Mutating a minibinder against a DUF306 protein

The target sequence, from a DUF306 domain-containing protein of Rhodospirillales: MLTVKSTTLSSFAMASALLLAACNTTSKSEHPEMVSNWSAITGKNWQLSMVVDGNETLAPMSPVLASANFTADSKVVGSTGCNRYFGTYEENDGKLKLSPLGATQMMCVEDAMAIENAFNNAMEKVSDWQLAKDALVLSDTNGKPIMEFVPITP

The starting binder, 66 residues long: SKEKIKKLKKEMEEKFEKIKGEPDGENEMIEFYFETIKENKLTKEERQELDILLDRLVIKIEALQQ

Predicted starting complex, target first:
Amino acid sequence: MLTVKSTTLSSFAMASALLLAACNTTSKSEHPEMVSNWSAITGKNWQLSMVVDGNETLAPMSPVLASANFTADSKVVGSTGCNRYFGTYEENDGKLKLSPLGATQMMCVEDAMAIENAFNNAMEKVSDWQLAKDALVLSDTNGKPIMEFVPITP
Amino acid sequence: SKEKIKKLKKEMEEKFEKIKGEPDGENEMIEFYFETIKENKLTKEERQELDILLDRLVIKIEALQQ
Repeated sequence: MLTVKSTTLSSFAMASALLLAACNTTSKSEHPEMVSNWSAITGKNWQLSMVVDGNETLAPMSPVLASANFTADSKVVGSTGCNRYFGTYEENDGKLKLSPLGATQMMCVEDAMAIENAFNNAMEKVSDWQLAKDALVLSDTNGKPIMEFVPITP
Repeated sequence: SKEKIKKLKKEMEEKFEKIKGEPDGENEMIEFYFETIKENKLTKEERQELDILLDRLVIKIEALQQ
């Protein structure tokens, strides 16, 4: 009579709690991977946030702005940090190849020229793209990230 | 010659006036420039002068889109 301790009621409550924990695991977002196709990249102004040149990692600092816009008609246009450029690209299923067609030939301050040199060298090596969160990440043939861009918000 | 450069500058400025308000105006200006100059033999000095004009026009387009 005193021992409420053998309450089978507690066992039922614990079992219910375990079922709730199992349901919690299904709340994990397994929604289909957000469609990260190339159309999500095109038509936007992308600002360079990081570039790798050999063993050096560079980040443009204001007022140096490097950029890329990938058009729906397979052009890439922007700034190297110093010069205006354009080229073409081929994209297929995560593979990306850039082909330069032209650039201005102005001279800029040392910091901008360093970014331009790294930008141009990295663009030649681009092989793959990926959208990671809101960053456009371009990688070389070994899968090493060599350029990162963030969207320029209005 | 100086007359050729004047004509090319006028063409660039006319293109700028047509596209400066377009959403893709910056891209169009840059593409137009490189398509235009590839058909012309330019000295190093002439090319630098036109490159500076392109950059200035693109800056104006960027300012209009803010």

The site spans target strands carrying Val77, Arg84 and Phe86, and a stretch from Gly102 to Met106 that runs from strand into loop. The binder meets it with helices 2 and 3. Binder Phe34 lies against five target residues, while Glu26, Asp55 and Glu62 form salt bridges with target Arg84. Every verdict on binding comes from computation, as does every structure; nothing is measured. Each step mutates the incumbent, the best design so far, and is judged against it.

1. Is the Glu62Gln variant predicted to be the better binder? Prediction: No, comparable, so the incumbent stays. Neutral glutamine in helix 3 gives up the salt bridge to target Arg84 and only grazes it. Binder Glu26 loses its bridge too, suggesting that the arginine does not need all three acidic partners.

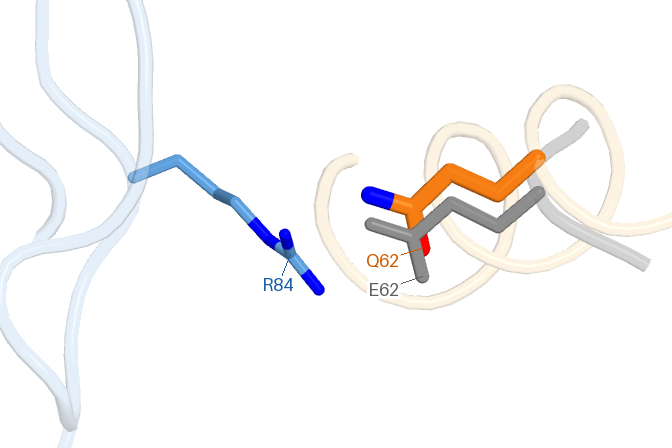
Glu62Gln beside target Arg84, with the old side chain gray, the new one orange and target residues blue. Only one of the repeated predictions is pictured each time, with dashes for its possible hydrogen bonds; the text goes by what most predictions agree on, which may be fewer bonds.

2. Is Tyr33Asn expected to be deleterious to binding? Prediction: Yes, severely. The tyrosine only brushes target Thr104, yet the variant has no reliable placement on the target. So slight a contact does not explain the loss; the ring may instead support the binder's own fold.

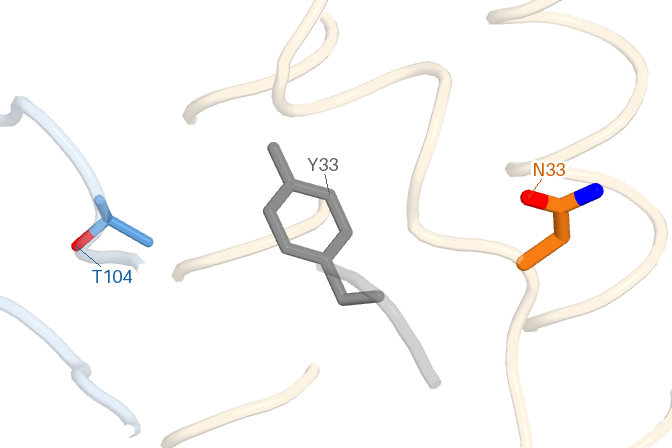
Tyr33Asn near target Thr104, with the variant overlaid on the earlier pose.

3. Plainly, does Asn27Pro help or harm modelled binding? Prediction: It helps, and the variant becomes the incumbent. Asparagine rests on target Asn69 and Val77, proline on Thr71 and Val77, while binder Ile30 loses contact with target Arg84. Proline is often tolerated near the start of a helix, as here in helix 2, and its nonpolar ring may suit those neighbours' methyl groups.

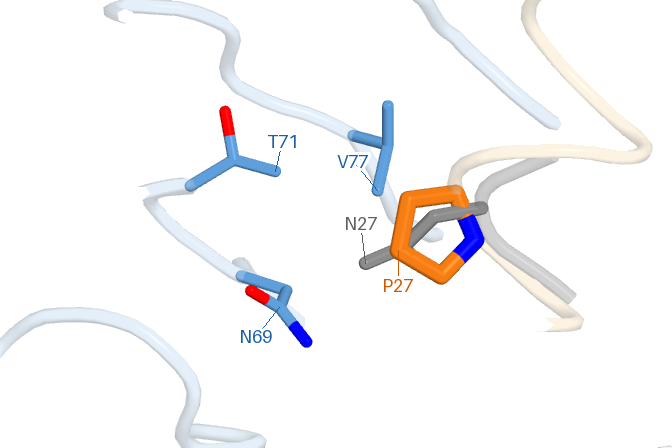
Asn27Pro with target Asn69, Thr71 and Val77.

4. Is Pro27Leu + Glu31Arg + Ile52Asp + Glu62Pro harmful or helpful? Prediction: Very harmful, apparently, leaving no dependable binding arrangement. The incumbent's Glu31 pairs with target Lys75, which arginine could repel. Proline at 62 removes an acid facing target Arg84 and may distort helix 3. Pro27's packing is also altered and a charge arrives near target Met106, so no single mutation can be blamed.

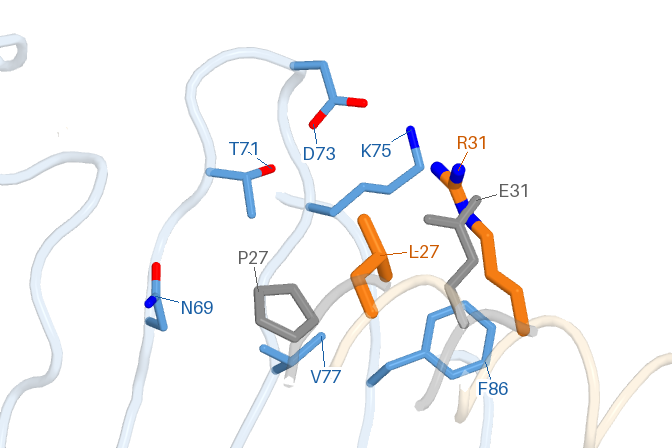
Pro27Leu + Glu31Arg, with target residues including Thr71, Lys75, Val77 and Phe86.

5. Is the Asp51Asn variant modelled as a stronger or weaker binder than the incumbent? Prediction: Far weaker. Asp51, in helix 3, sits against target Thr104 and hydrogen-bonds to the backbone of Gln105. Asparagine is nearly the same size but yields no convincing complex, hinting that the charged carboxylate, a better hydrogen-bond acceptor, matters here.

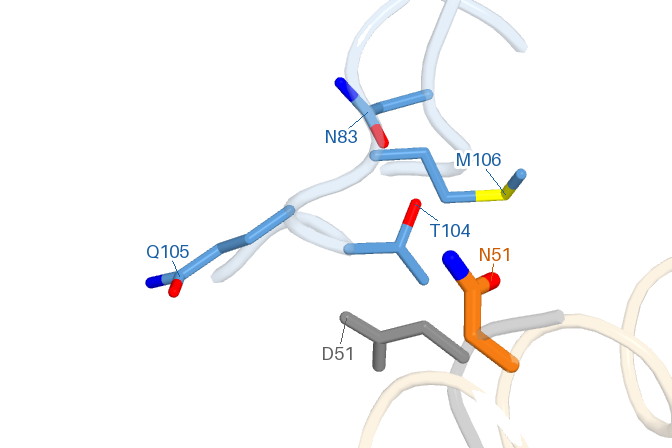
Asp51Asn with target Asn83, Thr104, Gln105 and Met106.

6. Is the Phe34Leu + Arg47Thr + Ile52Thr + Glu62Asp variant predicted to bind better? Prediction: No, far worse, and its position on the target is uncertain. Leucine probably cannot cover Phe34's broad footprint on target Tyr85, Phe86 and Gly102 to Thr104. However, the other mutations shorten side chains facing target Ala103, Met106 and Arg84, so the cause is unresolved.

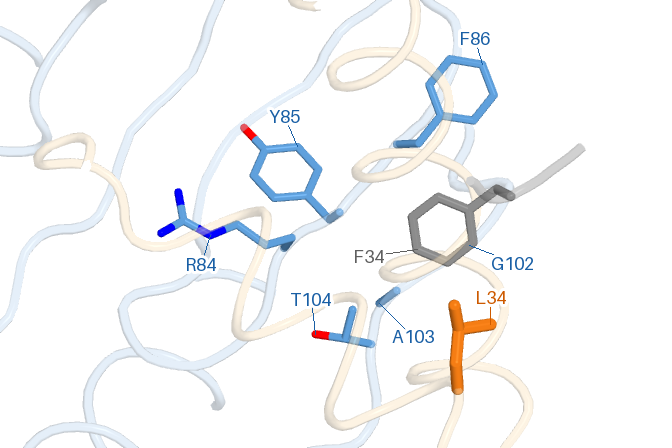
Phe34Leu overlaid on the earlier pose, with target Arg84 to Phe86 and Gly102 to Thr104.

7. Is Arg47Met deleterious to computed binding? Prediction: Yes, markedly. Arg47, in helix 3, hydrogen-bonds to the backbone of target Ala103. Methionine's side chain cannot donate such a bond, and the variant finds no settled placement. Either losing the bond or introducing a nonpolar group could be responsible.

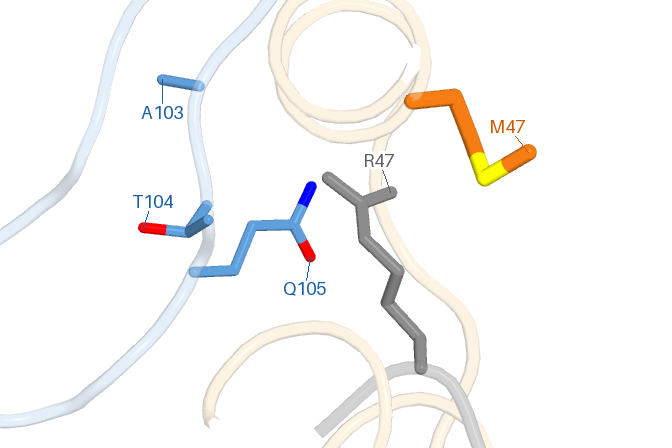
Arg47Met overlaid on the earlier pose, beside target Ala103, Thr104 and Gln105.

8. Does Glu26Val help or harm predicted binding? Prediction: It harms. The salt bridge from helix 2 to target Arg84 goes, and valine makes no lasting contact. New packing by binder Tyr33, Arg47 and Asp51 along target Thr104 to Met106 does not compensate. Since step 1 loses the same bridge harmlessly, valine's poor fit to helices may contribute.

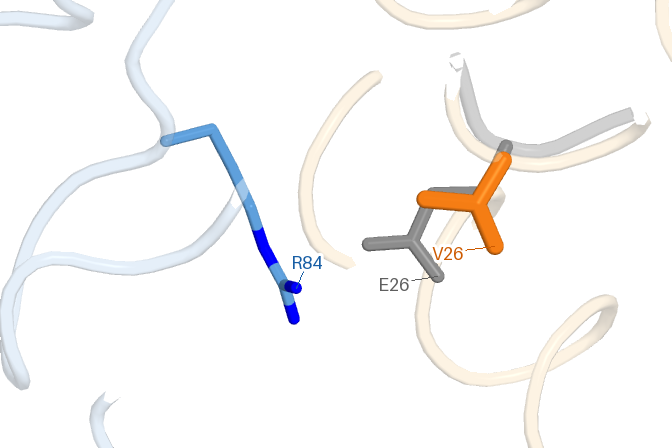
Glu26Val with target Arg84.

9. Is Ile52Leu harmful or helpful? Prediction: Neither, apparently, and it is not kept. Isoleucine in helix 3 scarcely reaches target Met106, whereas leucine settles against it. Both are nonpolar and equal in size, and the closer contact seems to add little.

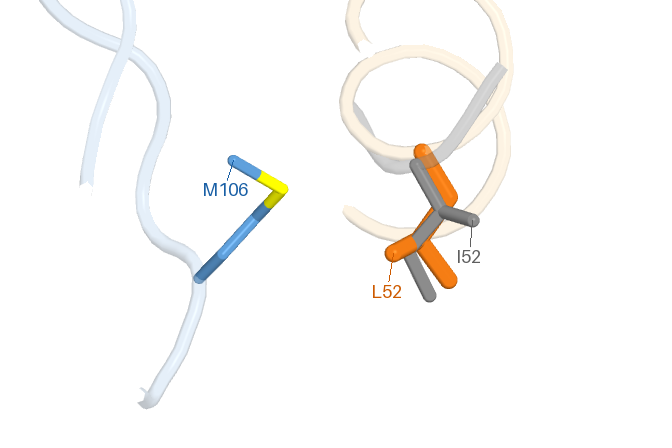
Ile52Leu with target Met106.

10. Should we expect Asp51Tyr to bind more strongly or weakly than the incumbent? Prediction: Far more weakly, with no trustworthy arrangement. A bulky ring replaces the small acid that meets target Thr104 and the Gln105 backbone. Crowding is possible, but asparagine fails too, so the missing carboxylate is the simpler inference.

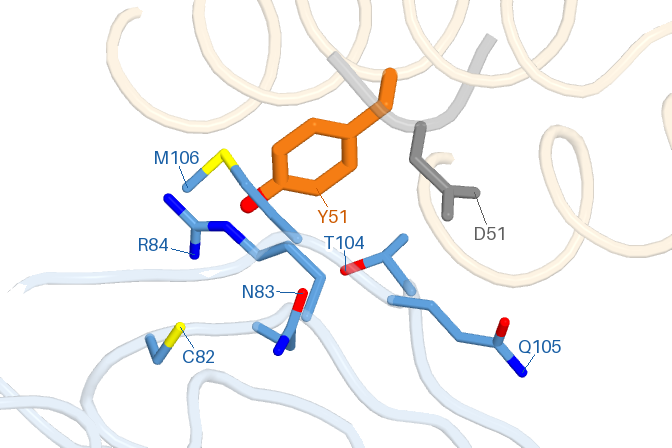
Asp51Tyr with target Cys82 to Arg84 and Thr104 to Met106.

11. Is Pro27Phe + Ile30Leu + Glu31Asp + Arg47Tyr predicted to give the better binder? Prediction: No, a much worse one that cannot be placed reliably. Three mutations reshape the face of helix 2 that meets target Thr71, Lys75, Val77 and Phe86, and the fourth replaces the arginine bonded to target Ala103. Added bulk or the acid's shorter reach might hurt, but these effects cannot be separated.

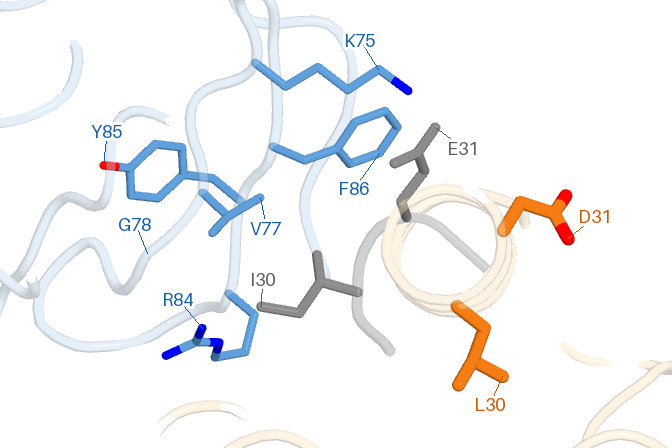
Ile30Leu + Glu31Asp, with target residues including Lys75, Val77 and Phe86.

12. Is Gly21Asn + Gly25Ala + Glu31Ile + Arg47Gln deleterious to modelled binding? Prediction: No, it is advantageous, and all four join Pro27 in the incumbent. Position 31 trades its bridge to target Lys75 and contact with Phe86 for nonpolar packing against Lys75 and Val77, while binder Glu35 takes over the bridge. Gln47 makes no steady contact, so the bond to target Ala103 is dispensable in this setting. Loop position 21 and helix position 25 engage the target neither before nor after, though replacing glycines may steady the binder. The credit belongs to the set.

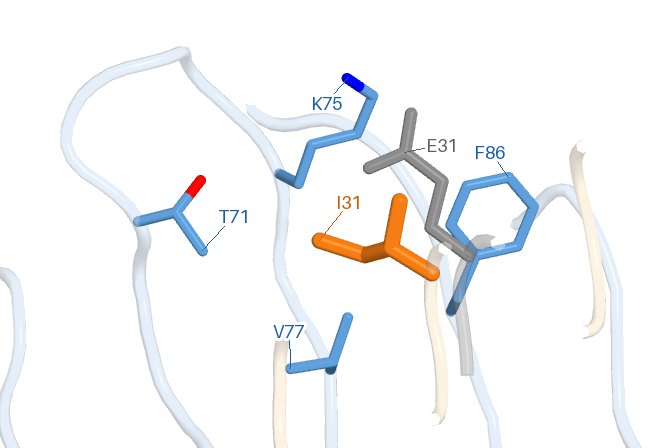
Glu31Ile with target Thr71, Lys75, Val77 and Phe86.

13. Put simply, does Ile52Phe help or harm expected binding? Prediction: Neither, really, so isoleucine stays. In the new incumbent, Ile52 already lies against target Met106. Phenylalanine does the same, and its larger ring brings no evident benefit.

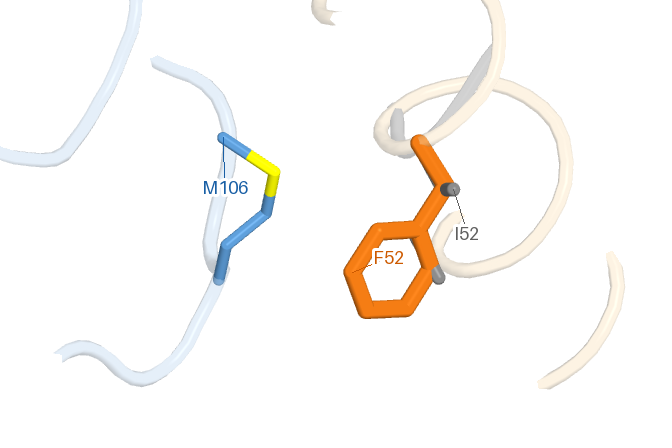
Ile52Phe with target Met106.

14. Is Ile52Leu harmful or helpful in this incumbent? Prediction: Apparently neither, and again it is dropped. Leucine preserves isoleucine's contact with target Met106. That flexible methionine seems to accommodate several nonpolar shapes about equally.

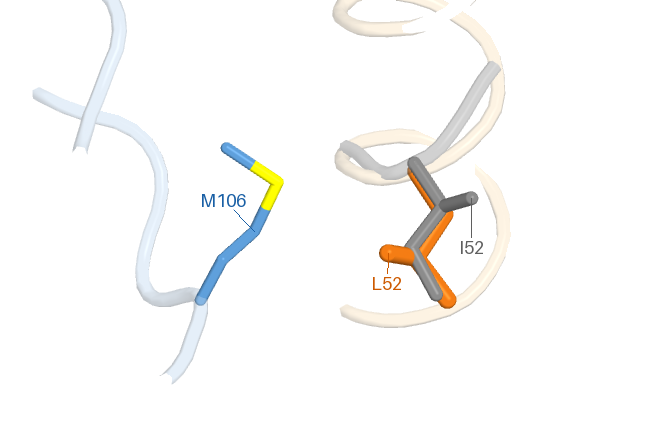
Ile52Leu beside target Met106.

15. Is the Leu54Gln variant computed to be a stronger or weaker binder? Prediction: Weaker. Leu54, in helix 3, presses against target Arg84, while glutamine holds no consistent contact. Arginine offers a hydrocarbon stem and a flat face as well as a charge, and these probably favor a nonpolar neighbour.

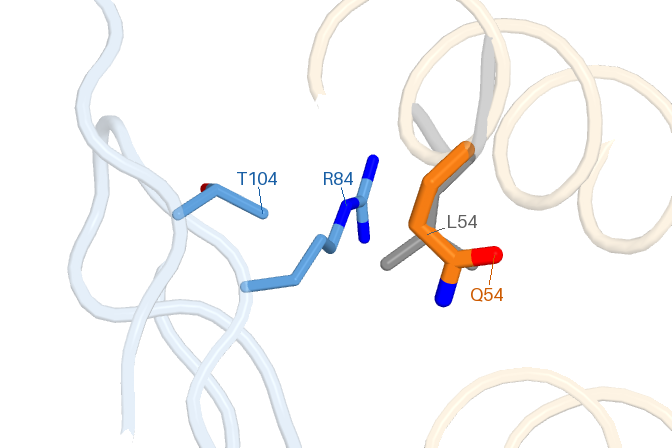
Leu54Gln with target Arg84 and Thr104.

16. Is the Val58Ala variant predicted to be the better binder? Prediction: No, comparable, and valine remains. Alanine in helix 3 keeps valine's contact with target Arg84, and binder Ile30 now reaches that residue too, perhaps offsetting the smaller side chain.

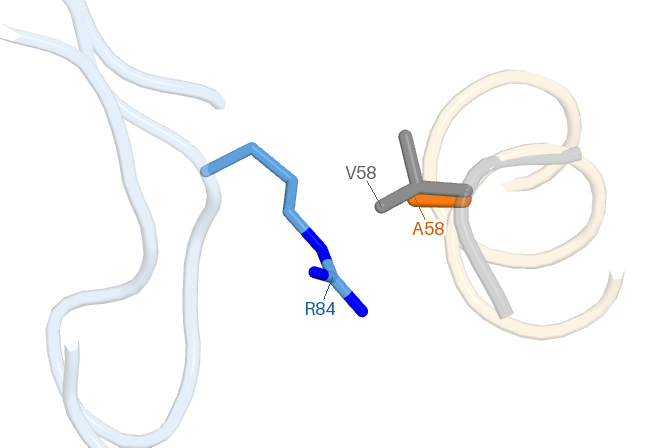
Val58Ala with target Arg84.

17. Is Glu35Asn deleterious to predicted binding? Prediction: No, it is neutral, and the incumbent stands. Asparagine in helix 2 loses the bridge to target Lys75 and most of the contact with Phe86, while binder Ile30 gains contact with target Arg84. The bridge appears to be optional.

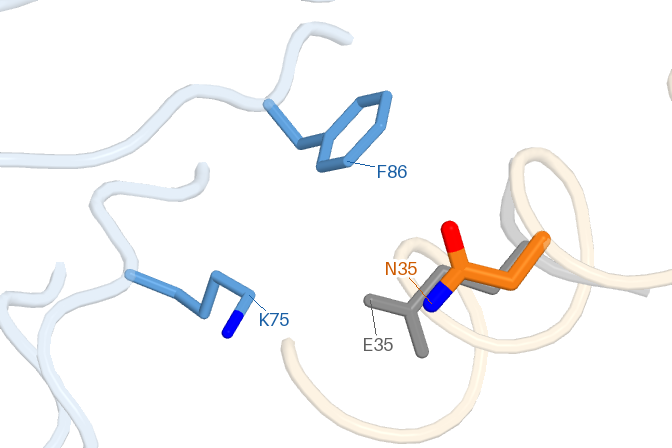
Glu35Asn with target Lys75 and Phe86.

The best design overall comes from step 12 and carries Gly21Asn + Gly25Ala + Asn27Pro + Glu31Ile + Arg47Gln. It is predicted to bind far better than the starting design, with a confidently modelled interface.

Its sequence: SKEKIKKLKKEMEEKFEKIKNEPDAEPEMIIFYFETIKENKLTKEEQQELDILLDRLVIKIEALQQ

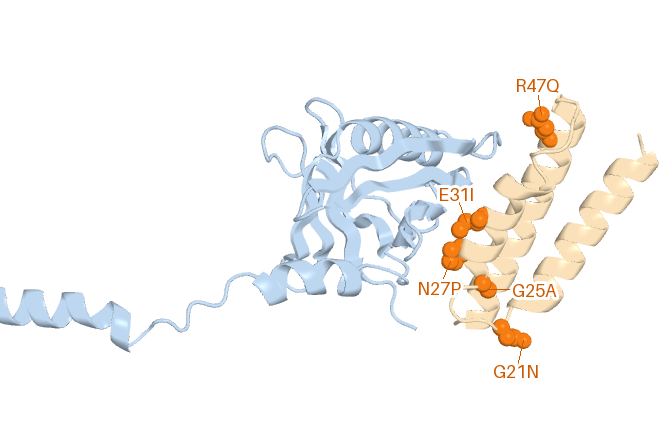
The whole final complex, with the target pale blue, the binder pale orange and side chains that differ from the start as orange spheres.

What does this target want from a binder? On helix 2, the predictions favor a nonpolar face against the strands. In the final model, Pro27 meets target Asn69, Ile30 and Ile31 cover target Val77, and Phe34 spans target Arg84 to Phe86, Gly102 and Ala103. Of these four binder residues, only the proline's benefit is isolated.

On helix 3, they favor aspartate at 51, bonded to the target's Gln105 backbone, and nonpolar leucine at 54, against target Arg84. Binder Glu26, Asp55 and Glu62 surround that arginine with negative charge, although Asp55 is never varied and Glu62 can become glutamine. There is also latitude at 35 (glutamate or asparagine), 52 (isoleucine, leucine or phenylalanine) and 58 (valine or alanine).

The predictions argue against replacing binder Asp51, and against valine at 26, asparagine at 33, methionine at 47 or glutamine at 54. Position 47 may simply need to stay polar, and Tyr33 appears worth keeping even though it hardly meets the target.